Reading a Nanobody Interface on a Streptococcal DUF5067 Protein, One Substitution at a Time

Our target is a DUF5067 domain-containing protein from Streptococcus, and the sequence here may be one domain of it: MLLLAKQNYLKRPRLIQTRPMYHFRIAFKPIKKNTYTFKSITKVKGNSDEDNILLVDISFTNNEETATTPYMGFAVDWDLQQTNDNKNESLSPVDLKEVHTDANQELVDNANKEVNPGETVDAIVGYRLANNTEDVGFILRSTISRDNHKGFAWSNQ
Our binder is a nanobody, a single antibody domain, and this is where it starts: QVKLEESGGGLVQAGGSLRLSCAASGSTSDLFSMGWFRQAPGKEREFVADILLKFDGTYYADSVKGRFTIYRDNYKNTVYLQMNSLKPEDTAVYYCNALHKYSPGRYWGQGTQVTVSS

The two are predicted to dock like this:
């Protein structure tokens, strides 16, 4: 299933044939809010068979007044939650330079490079899963959104 | 398909309280959040409050923070909006809405009128 935020250019992007891959764009344009387009979300193994890493492939636009990185922008704006032992917990971001994955290394490197105001970069950020079975909620921390789109769920199956 | 049914609207004096209810039926396991928008005559529909169904999170418009409380019944697919310290500017049609887990679209109820007299 392909999820899309509202788009002005593609009047009805009836996206072809749904699948578990999440491919959508969320654009939040209050003054000083960054823009995130989610290109893919993939579960991979990290440093061991028990280390499950969620790779989040994004396009990041810095709408702030100072430079920042996709890693910092994403960590500030998004809370990733997973239910574990009947409690919801926030997942921790990982430094993908310290975790061996199949991720595109240019996109991994981009997550930690400064992006000037108004510029857009593609990047991959990573999160360590608490378990290999529960869905992950991608929750926008800001209470201000033009569309009041608080987030979405990624299916762990 | 999800259906949303609101109840609890009515006429109340300024300073009073009302509780709105919204019951969801149908494919409710696919819902990410439920909440409320409102629309006053001649104005655009505006966000009021939202609550996540599986994950933790409650959210309020600045104009209602501290006066309104959104909560849910974990055993029923019902969300409540407790509205205290009501003001005439809270007068509007209140719409329940639900957000799907995997789609940007929202489901909408038919609305319930809240009228706050001075």
């Amino acid at each position: 299933m392909l999820l899309l935020a509202k788009q002005n250019y593609l009047k009805r992007p009836r996206l072809i044939q749904t699948r578990p891959m999440y491919h959508f764009r969320i654009a939040f344009k209050p003054i000083k809010k960054n823009t995130y387009t989610f290109k893919s979300i993939t579960k991979v193994k990290g440093n061991s068979d028990e280390d499950n890493i969620l790779l989040v492939d994004i396009s990041f636009t810095n709408n702030e007044e100072t430079a920042t990185t996709p890693y910092m922008g994403f960590a500030v704006d998004w809370d990733l939650q997973q239910t574990n032992d009947n409690k919801n917990e926030s997942l921790s971001p990982v430094d993908l330079k310290e975790v061996h994955t199949d991720a595109n290394q240019e996109l991994v490197d981009n997550a930690n490079k400064e992006v000037n105001p108004g510029e857009t970069v593609d990047a991959i950020v990573g999160y360590r899963l608490a378990n290999n079975t529960e869905d992950v909620g991608f929750i926008l921390r800001s209470t201000i959104s033009r569309d009041n789109h608080k987030g979405f769920a990624w299916s762990n199956q | 398909q999800v259906k949303l049914e609101e109840s609890g609207g009515g006429l109340v004096q300024a300073g009073g309280s009302l509780r709105l209810s919204c019951a969801a039926s149908g494919s409710t396991s696919d819902l990410f959040s439920m909440g409320w928008f409102r629309q006053a005559p001649g104005k655009e529909r505006e966000f009021v409050a939202d609550i996540l169904l599986k994950f933790d999170g409650t959210y309020y418009a600045d104009s209602v923070k501290g006066r309104f409380t959104i909560y849910r019944d974990n055993y029923k697919n019902t969300v409540y909006l407790q509205m205290n310290s009501l003001k005439p500017e809270d007068t509007a049609v209140y719409y329940c809405n639900a957000l799907h887990k995997y789609s940007p679209g929202r489901y909408w109820g038919q609305g319930t009128q809240v009228t706050v007299s001075s």

Residues are numbered sequentially along each chain as shown, not by an antibody scheme. Everything that follows, structures and effects alike, comes from a structure prediction model, not from measurement, and real binding may differ.

Let's look at the site. In the starting model, the nanobody lies across target strands containing Q81, N88, I139 and A153, and the loops beside them. From the binder's CDR2, F55 nestles among the target's Q81, D135, V136, G137 and I139, L52 also touches I139, and K54 forms a salt bridge with E134. CDR1 places F32 against G151 and F152. CDR3 brings L99 to H149, and K101 and Y102 to A153. In each round, we compare a variant with the best design so far, which I'll call the reference.

Round one takes L52F in CDR2 and Y102R in CDR3. With L52F/Y102R introduced, the predicted affinity of the binder for the target falls sharply, so the reference stays. L52 was touching the target's I139, and Y102 was resting against A153 and S155. The model finds no reliable placement for the variant, so its new contacts can't be read. Perhaps the larger ring at 52 and the charge at 102 suit these spots poorly, but the pair can't be separated.

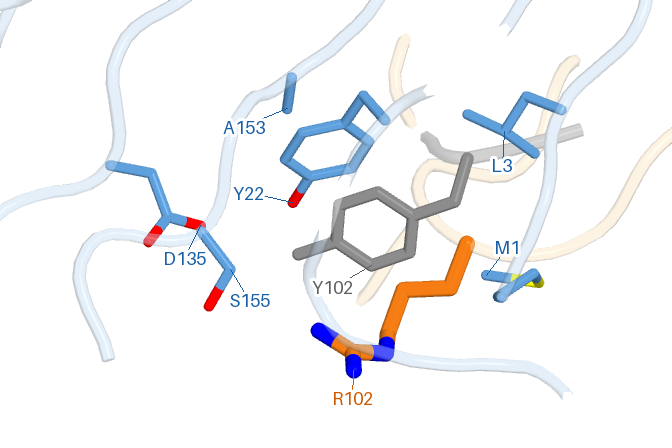
Y102R laid onto the earlier design's pose, with the old side chain in gray, the new one in orange and target residues, including D135, A153 and S155, in blue. Each close-up shows one of several predicted models, with close polar atoms joined by dashes; the description keeps to bonds found in a majority of the models.

Next, we stay in CDR2. If this binder is edited by F55N/D56G, it will, by the model's estimate, bind the target far less strongly, and the reference is unchanged. F55 fills a largely greasy patch around V136 and I139, while D56 hydrogen-bonds to N88 through its side chain and to Q81 through its backbone. Again the variant has no dependable pose. Asparagine is small and polar, which probably serves that patch badly, though D56G may contribute.

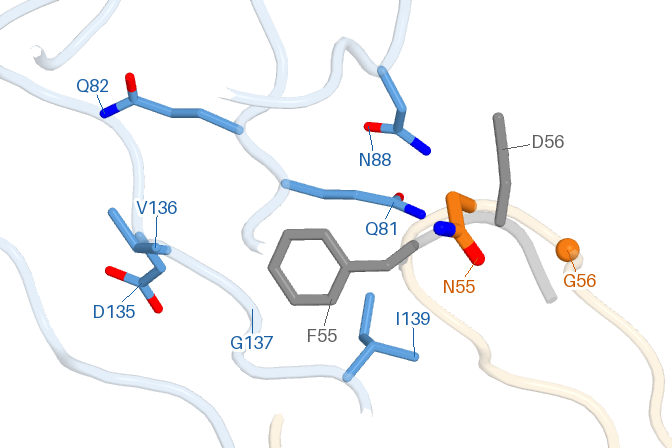
F55N and D56G laid onto the earlier design's pose, near target residues Q81, N88, V136 and I139.

The third round returns to position 55 and adds a CDR3 change. One would expect the F55V/S103G variant, compared with the reference, to bind the target much more weakly, so we keep what we have. Valine is still greasy, but it is smaller than phenylalanine and has no ring, so it may underfill the space beside V136 and I139. S103 only grazes H149 in the reference. The variant's own placement is too uncertain to show which change matters.

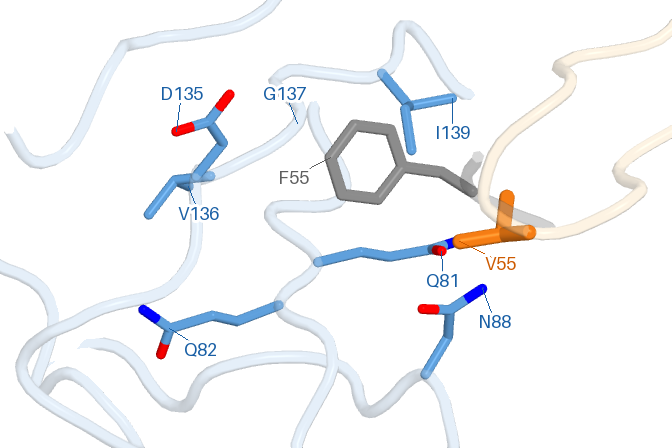
F55V laid onto the earlier design's pose, near target residues Q81, D135, V136 and I139.

What about a larger ring? In simulations of the complex with the target, the F32S/F55W variant is predicted to bind far less favorably than the reference, which stays in place. Tryptophan keeps the aromatic character at 55 but is bulkier, and may be too big for the spot. Meanwhile, F32S removes the ring that lay against G151 and F152. Either could be responsible, and without a trustworthy pose the model can't tell us which.

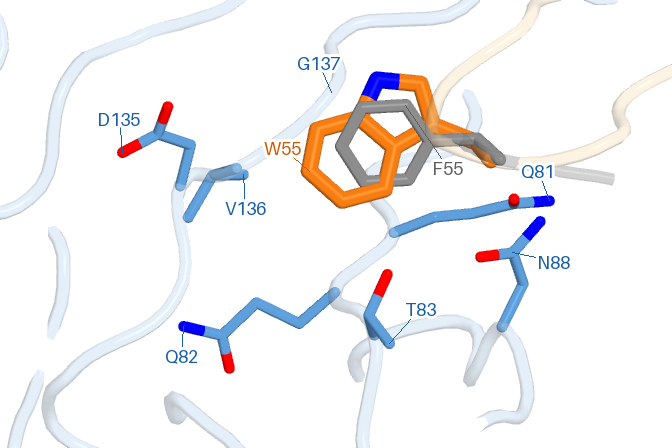
F55W in close-up, with target residues Q81, N88, D135 and V136.

Round five moves to CDR3. With L99F/S103Y introduced, the affinity of the binder for the target is predicted to rise, and this variant becomes the new reference. L99 touched only H149, whereas F99 reaches both N148 and H149. Its broader aromatic surface is a reasonable explanation. Y103 finds no lasting partner on the target, and R106 loses its hydrogen bond to the backbone of N148. Binder residue Y59 also gains contact with T143. The two substitutions came together, so they share the credit.

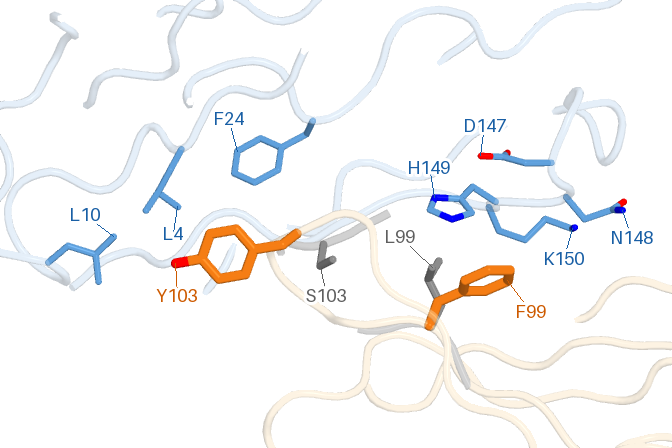
L99F and S103Y in close-up, with target residues N148, H149 and K150.

From this new reference, we try K101I and P104T, both in CDR3. If this binder is edited by K101I/P104T, it is expected to bind the target less strongly, and the reference holds. I101 keeps both the contact with A153 and the backbone-to-backbone hydrogen bond there. T104 loses even the slight touch P104 had with H149. Elsewhere, the binder's E44 gains a salt bridge with R146, F47 meets I144, and K54 trades E134 for D135. These contacts don't explain the predicted loss.

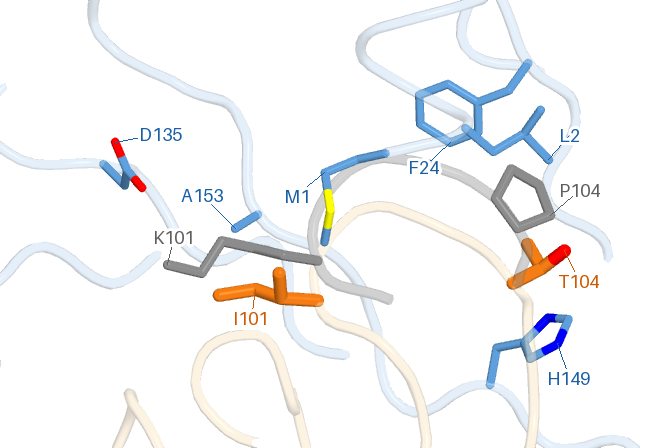
K101I and P104T in close-up, with target residues D135, H149 and A153.

Now two CDR2 positions. One would expect the D56S/Y59D variant, compared with the reference, to bind the target about as tightly, and the reference is kept. S56 retains the hydrogen bonds to Q81 and N88, losing only some of D56's close contact with N88. At 59, tyrosine's contact with K150 gives way to a salt bridge from aspartate, while T143 is still touched. Opposite charges meeting at K150 may make up for the lost ring.

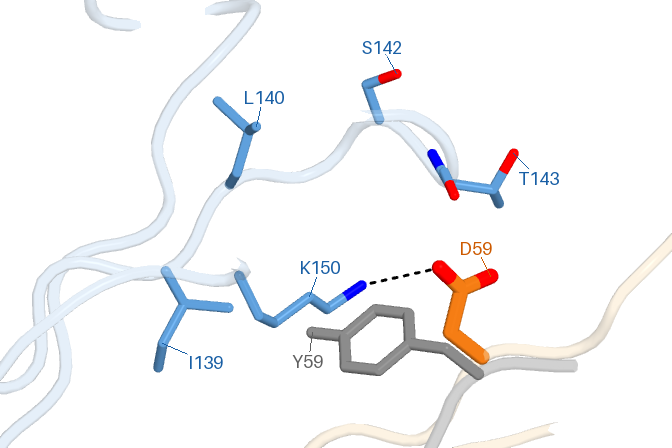
Y59D in close-up, with target residues I139, T143 and K150.

Position 59 comes up again, this time alongside CDR1. In simulations of the complex with the target, the F32Q/Y59R variant is predicted to bind far less favorably than the reference, so nothing is carried forward. Arginine brings a positive charge toward the target's positive K150, and glutamine replaces the ring that met G151 and F152 with a polar chain. Like charges near K150 could well hurt, but so could the change at 32, and the pose is too unsure to decide.

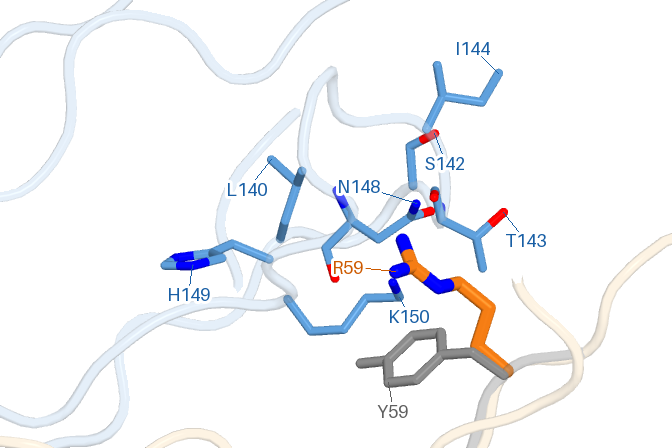
Y59R laid onto the earlier design's pose, near target residues T143, H149 and K150.

Round nine pairs another change at 59 with one at 101. With Y59W/K101M introduced, the affinity of the binder for the target is predicted to rise, and we have a new reference. W59 keeps T143 and K150, adds contact with I139, and hydrogen-bonds to the backbone of R141. M101 preserves what K101 had at A153. Tryptophan's larger aromatic surface offers a plausible reason, since the listed gains are at 59, but K101M was never tested without it.

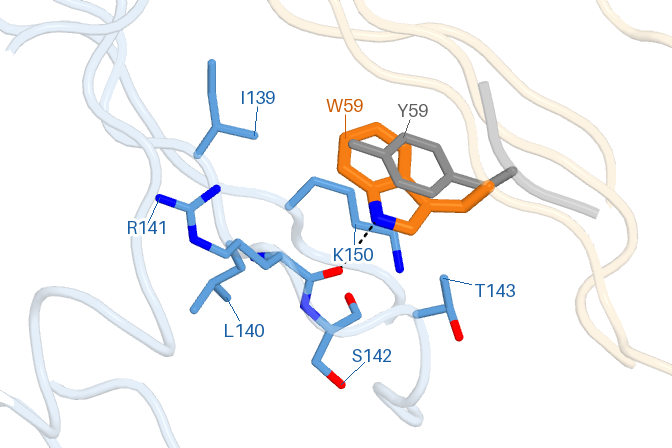
Y59W in close-up, with target residues I139, R141, T143 and K150.

Back to CDR3. If this binder is edited by Y102V/R106W, the model expects it to bind the target far less strongly, and the reference remains. Y102 was hydrogen-bonded to D135 and resting on A153; V102 holds neither contact. W106 gains N148 but gives up R106's hydrogen bond to the backbone of D147. The whole nanobody also shifts: K54 loses E134, F99 loses N148, and M101 loses its backbone bond to A153, while F55 now touches A153. Valine's lack of a hydroxyl accounts for one lost bond, not necessarily for the whole shift.

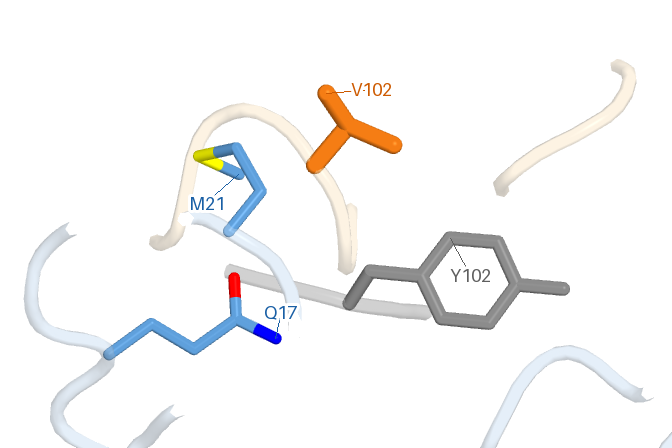
Y102V in close-up, with the old binder laid onto the new pose and target residues Q17 and M21.

This round makes two conservative-looking changes in CDR2. One would expect the L52I/F55L variant, compared with the reference, to bind the target much more weakly, so the reference stands. Both replacements are greasy, so polarity isn't the issue. Leucine lacks the ring of F55, and isoleucine has a different shape from L52 where it meets I139. Fit is the likelier problem, though the model offers no firm pose to check that against.

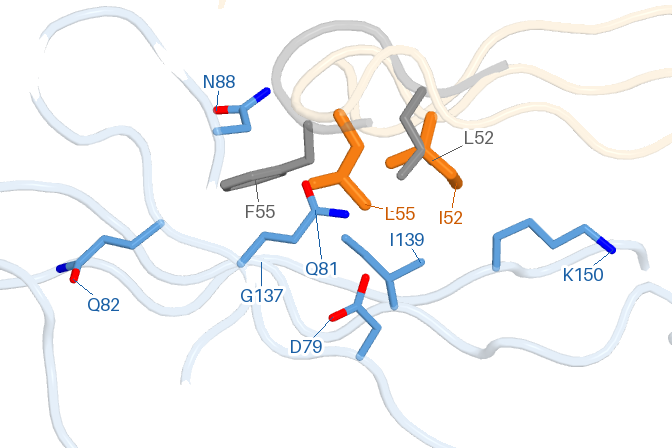
F55L and L52I laid onto the earlier design's pose, near target residues Q81, N88, G137 and I139.

We come back to D56, now together with P104. In simulations of the complex with the target, the D56G/P104T variant is predicted to bind less favorably than the reference, which we keep. G56 hardly meets N88 and loses both hydrogen bonds, to N88 and to Q81. F55 adds a backbone hydrogen bond to N88, and T104 touches A5 and I26, but W59 drops I139. Glycine has no side chain to offer N88, which may explain part of the loss.

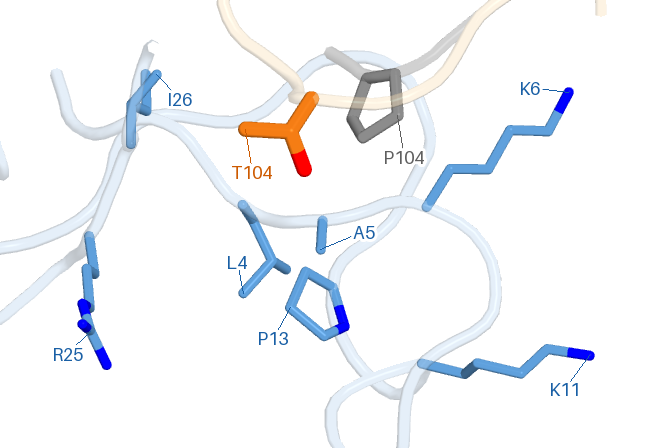
P104T in close-up, with target residues A5, K11 and I26.

Next, both CDR3 positions from round five change again. With F99R/Y103S introduced, the predicted affinity of the binder for the target falls sharply, and the reference is unchanged. F99 had covered N148 and H149; R99 instead hydrogen-bonds to the backbone of G151. Y103, which rested on Y9 in this reference, becomes a serine that scarcely reaches it. M101 loses its backbone bond to A153, while F32 gains I139 and R106 bonds to the backbone of N148. Losing two aromatic surfaces together is a likely cause.

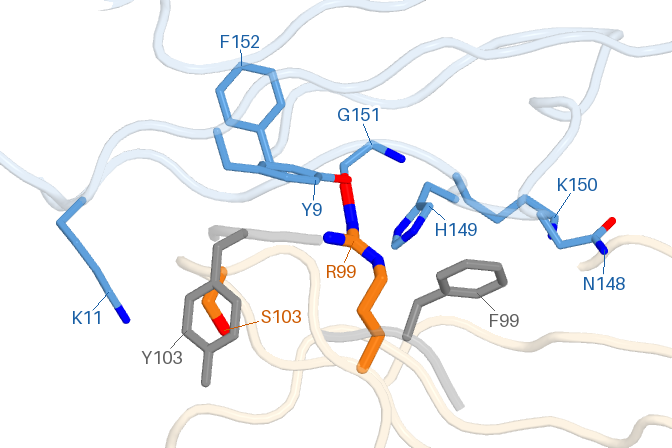
F99R and Y103S in close-up, with target residues Y9, N148, H149 and G151.

Now CDR1 and CDR2 together. If this binder is edited by F32N/D56T, it is predicted to bind the target far less strongly, and the reference stays. F32 had covered K150, G151 and F152, while N32 only brushes G151. T56 keeps the hydrogen bonds to Q81 and N88. The nanobody also moves, costing K54 its salt bridge with E134 and W59 its contact with T143, though F47 gains R146. A small polar side chain in place of the ring at 32 is the more probable culprit, but T56 isn't cleared.

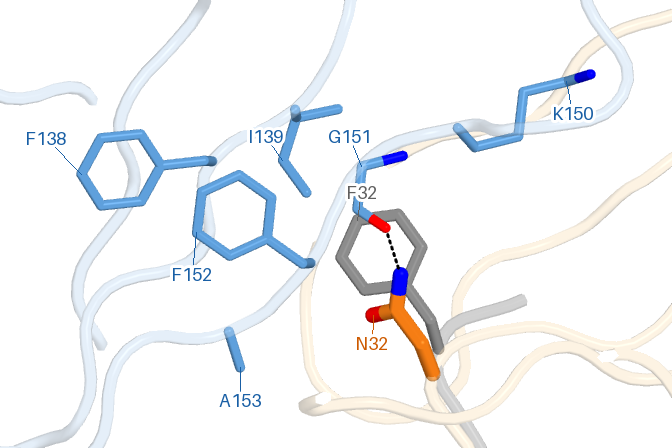
F32N in close-up, with target residues I139, K150, G151 and F152.

Then two tryptophans, one at the edge of CDR2 and one in CDR3. One would expect the D50W/P104W variant, compared with the reference, to bind the target much more weakly, so it is set aside. D50 hydrogen-bonds to N148, and tryptophan replaces that small acidic group with a bulky, mostly greasy one. P104 has no lasting contact in the reference. Size may be the trouble at either position, but the model gives no clear pose.

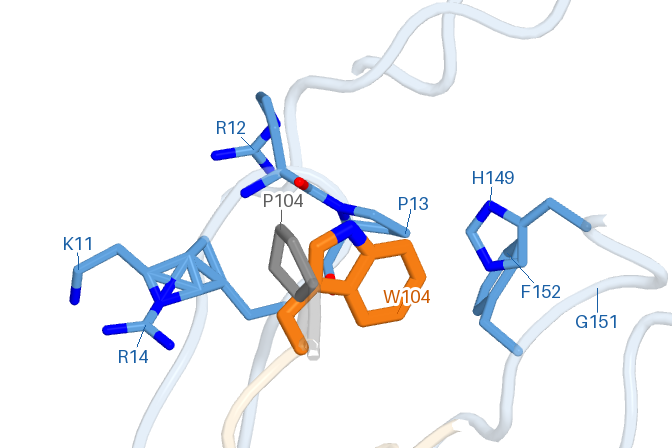
P104W laid onto the earlier design's pose, near target residues K11, H149, G151 and F152.

That leaves the reference from round nine as the overall best. It differs from the start by Y59W, L99F, K101M and S103Y, and is predicted to bind more strongly than the starting design.

Final design: QVKLEESGGGLVQAGGSLRLSCAASGSTSDLFSMGWFRQAPGKEREFVADILLKFDGTWYADSVKGRFTIYRDNYKNTVYLQMNSLKPEDTAVYYCNAFHMYYPGRYWGQGTQVTVSS

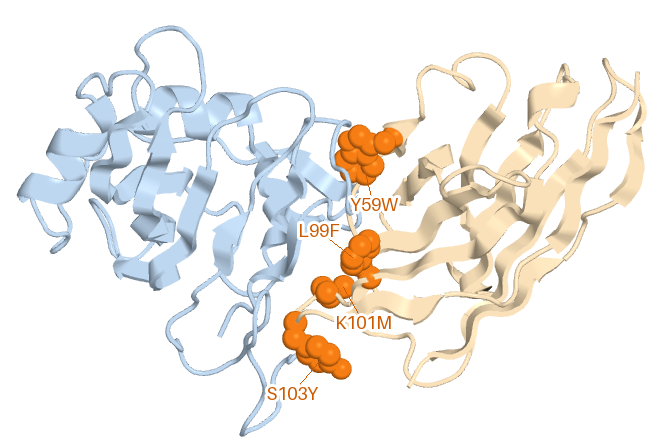
The whole final complex, with the target in pale blue, the binder in pale orange and the side chains that differ from the start as orange spheres.

So what does this target seem to want? The predictions favor a phenylalanine at 55, set among Q81, D135, V136, G137 and I139: asparagine, valine, leucine and tryptophan all came with large predicted losses, though always beside another change. They also favor keeping F32 against G151 and F152, since serine, glutamine and asparagine each appeared in variants predicted to be much weaker. L52, facing I139, is best left alone on the same cautious grounds.

Near K150, position 59 suits a broad aromatic, ideally tryptophan. Aspartate looks tolerable, and arginine is a risk. At 56, a small side chain that can hydrogen-bond to N88 makes sense: serine held up, while glycine appeared only in variants predicted to be weaker. Threonine kept the bonds, but its one trial included F32N.

In CDR3, aromatics at 99 and 103 are favored as a pair, over N148, H149 and Y9. Y102 is worth keeping for D135 and A153, as are D50 and R106 for their hydrogen bonds to the 147–148 loop, although none of these was tested alone. Methionine at 101 is compatible with a good predicted interface; isoleucine's case is unclear. Proline at 104 is the safer choice, even without a contact of its own. Above all, the predictions advise against putting polar groups where the rings sit, adding positive charge beside K150, or forcing extra bulk into spots that already fit.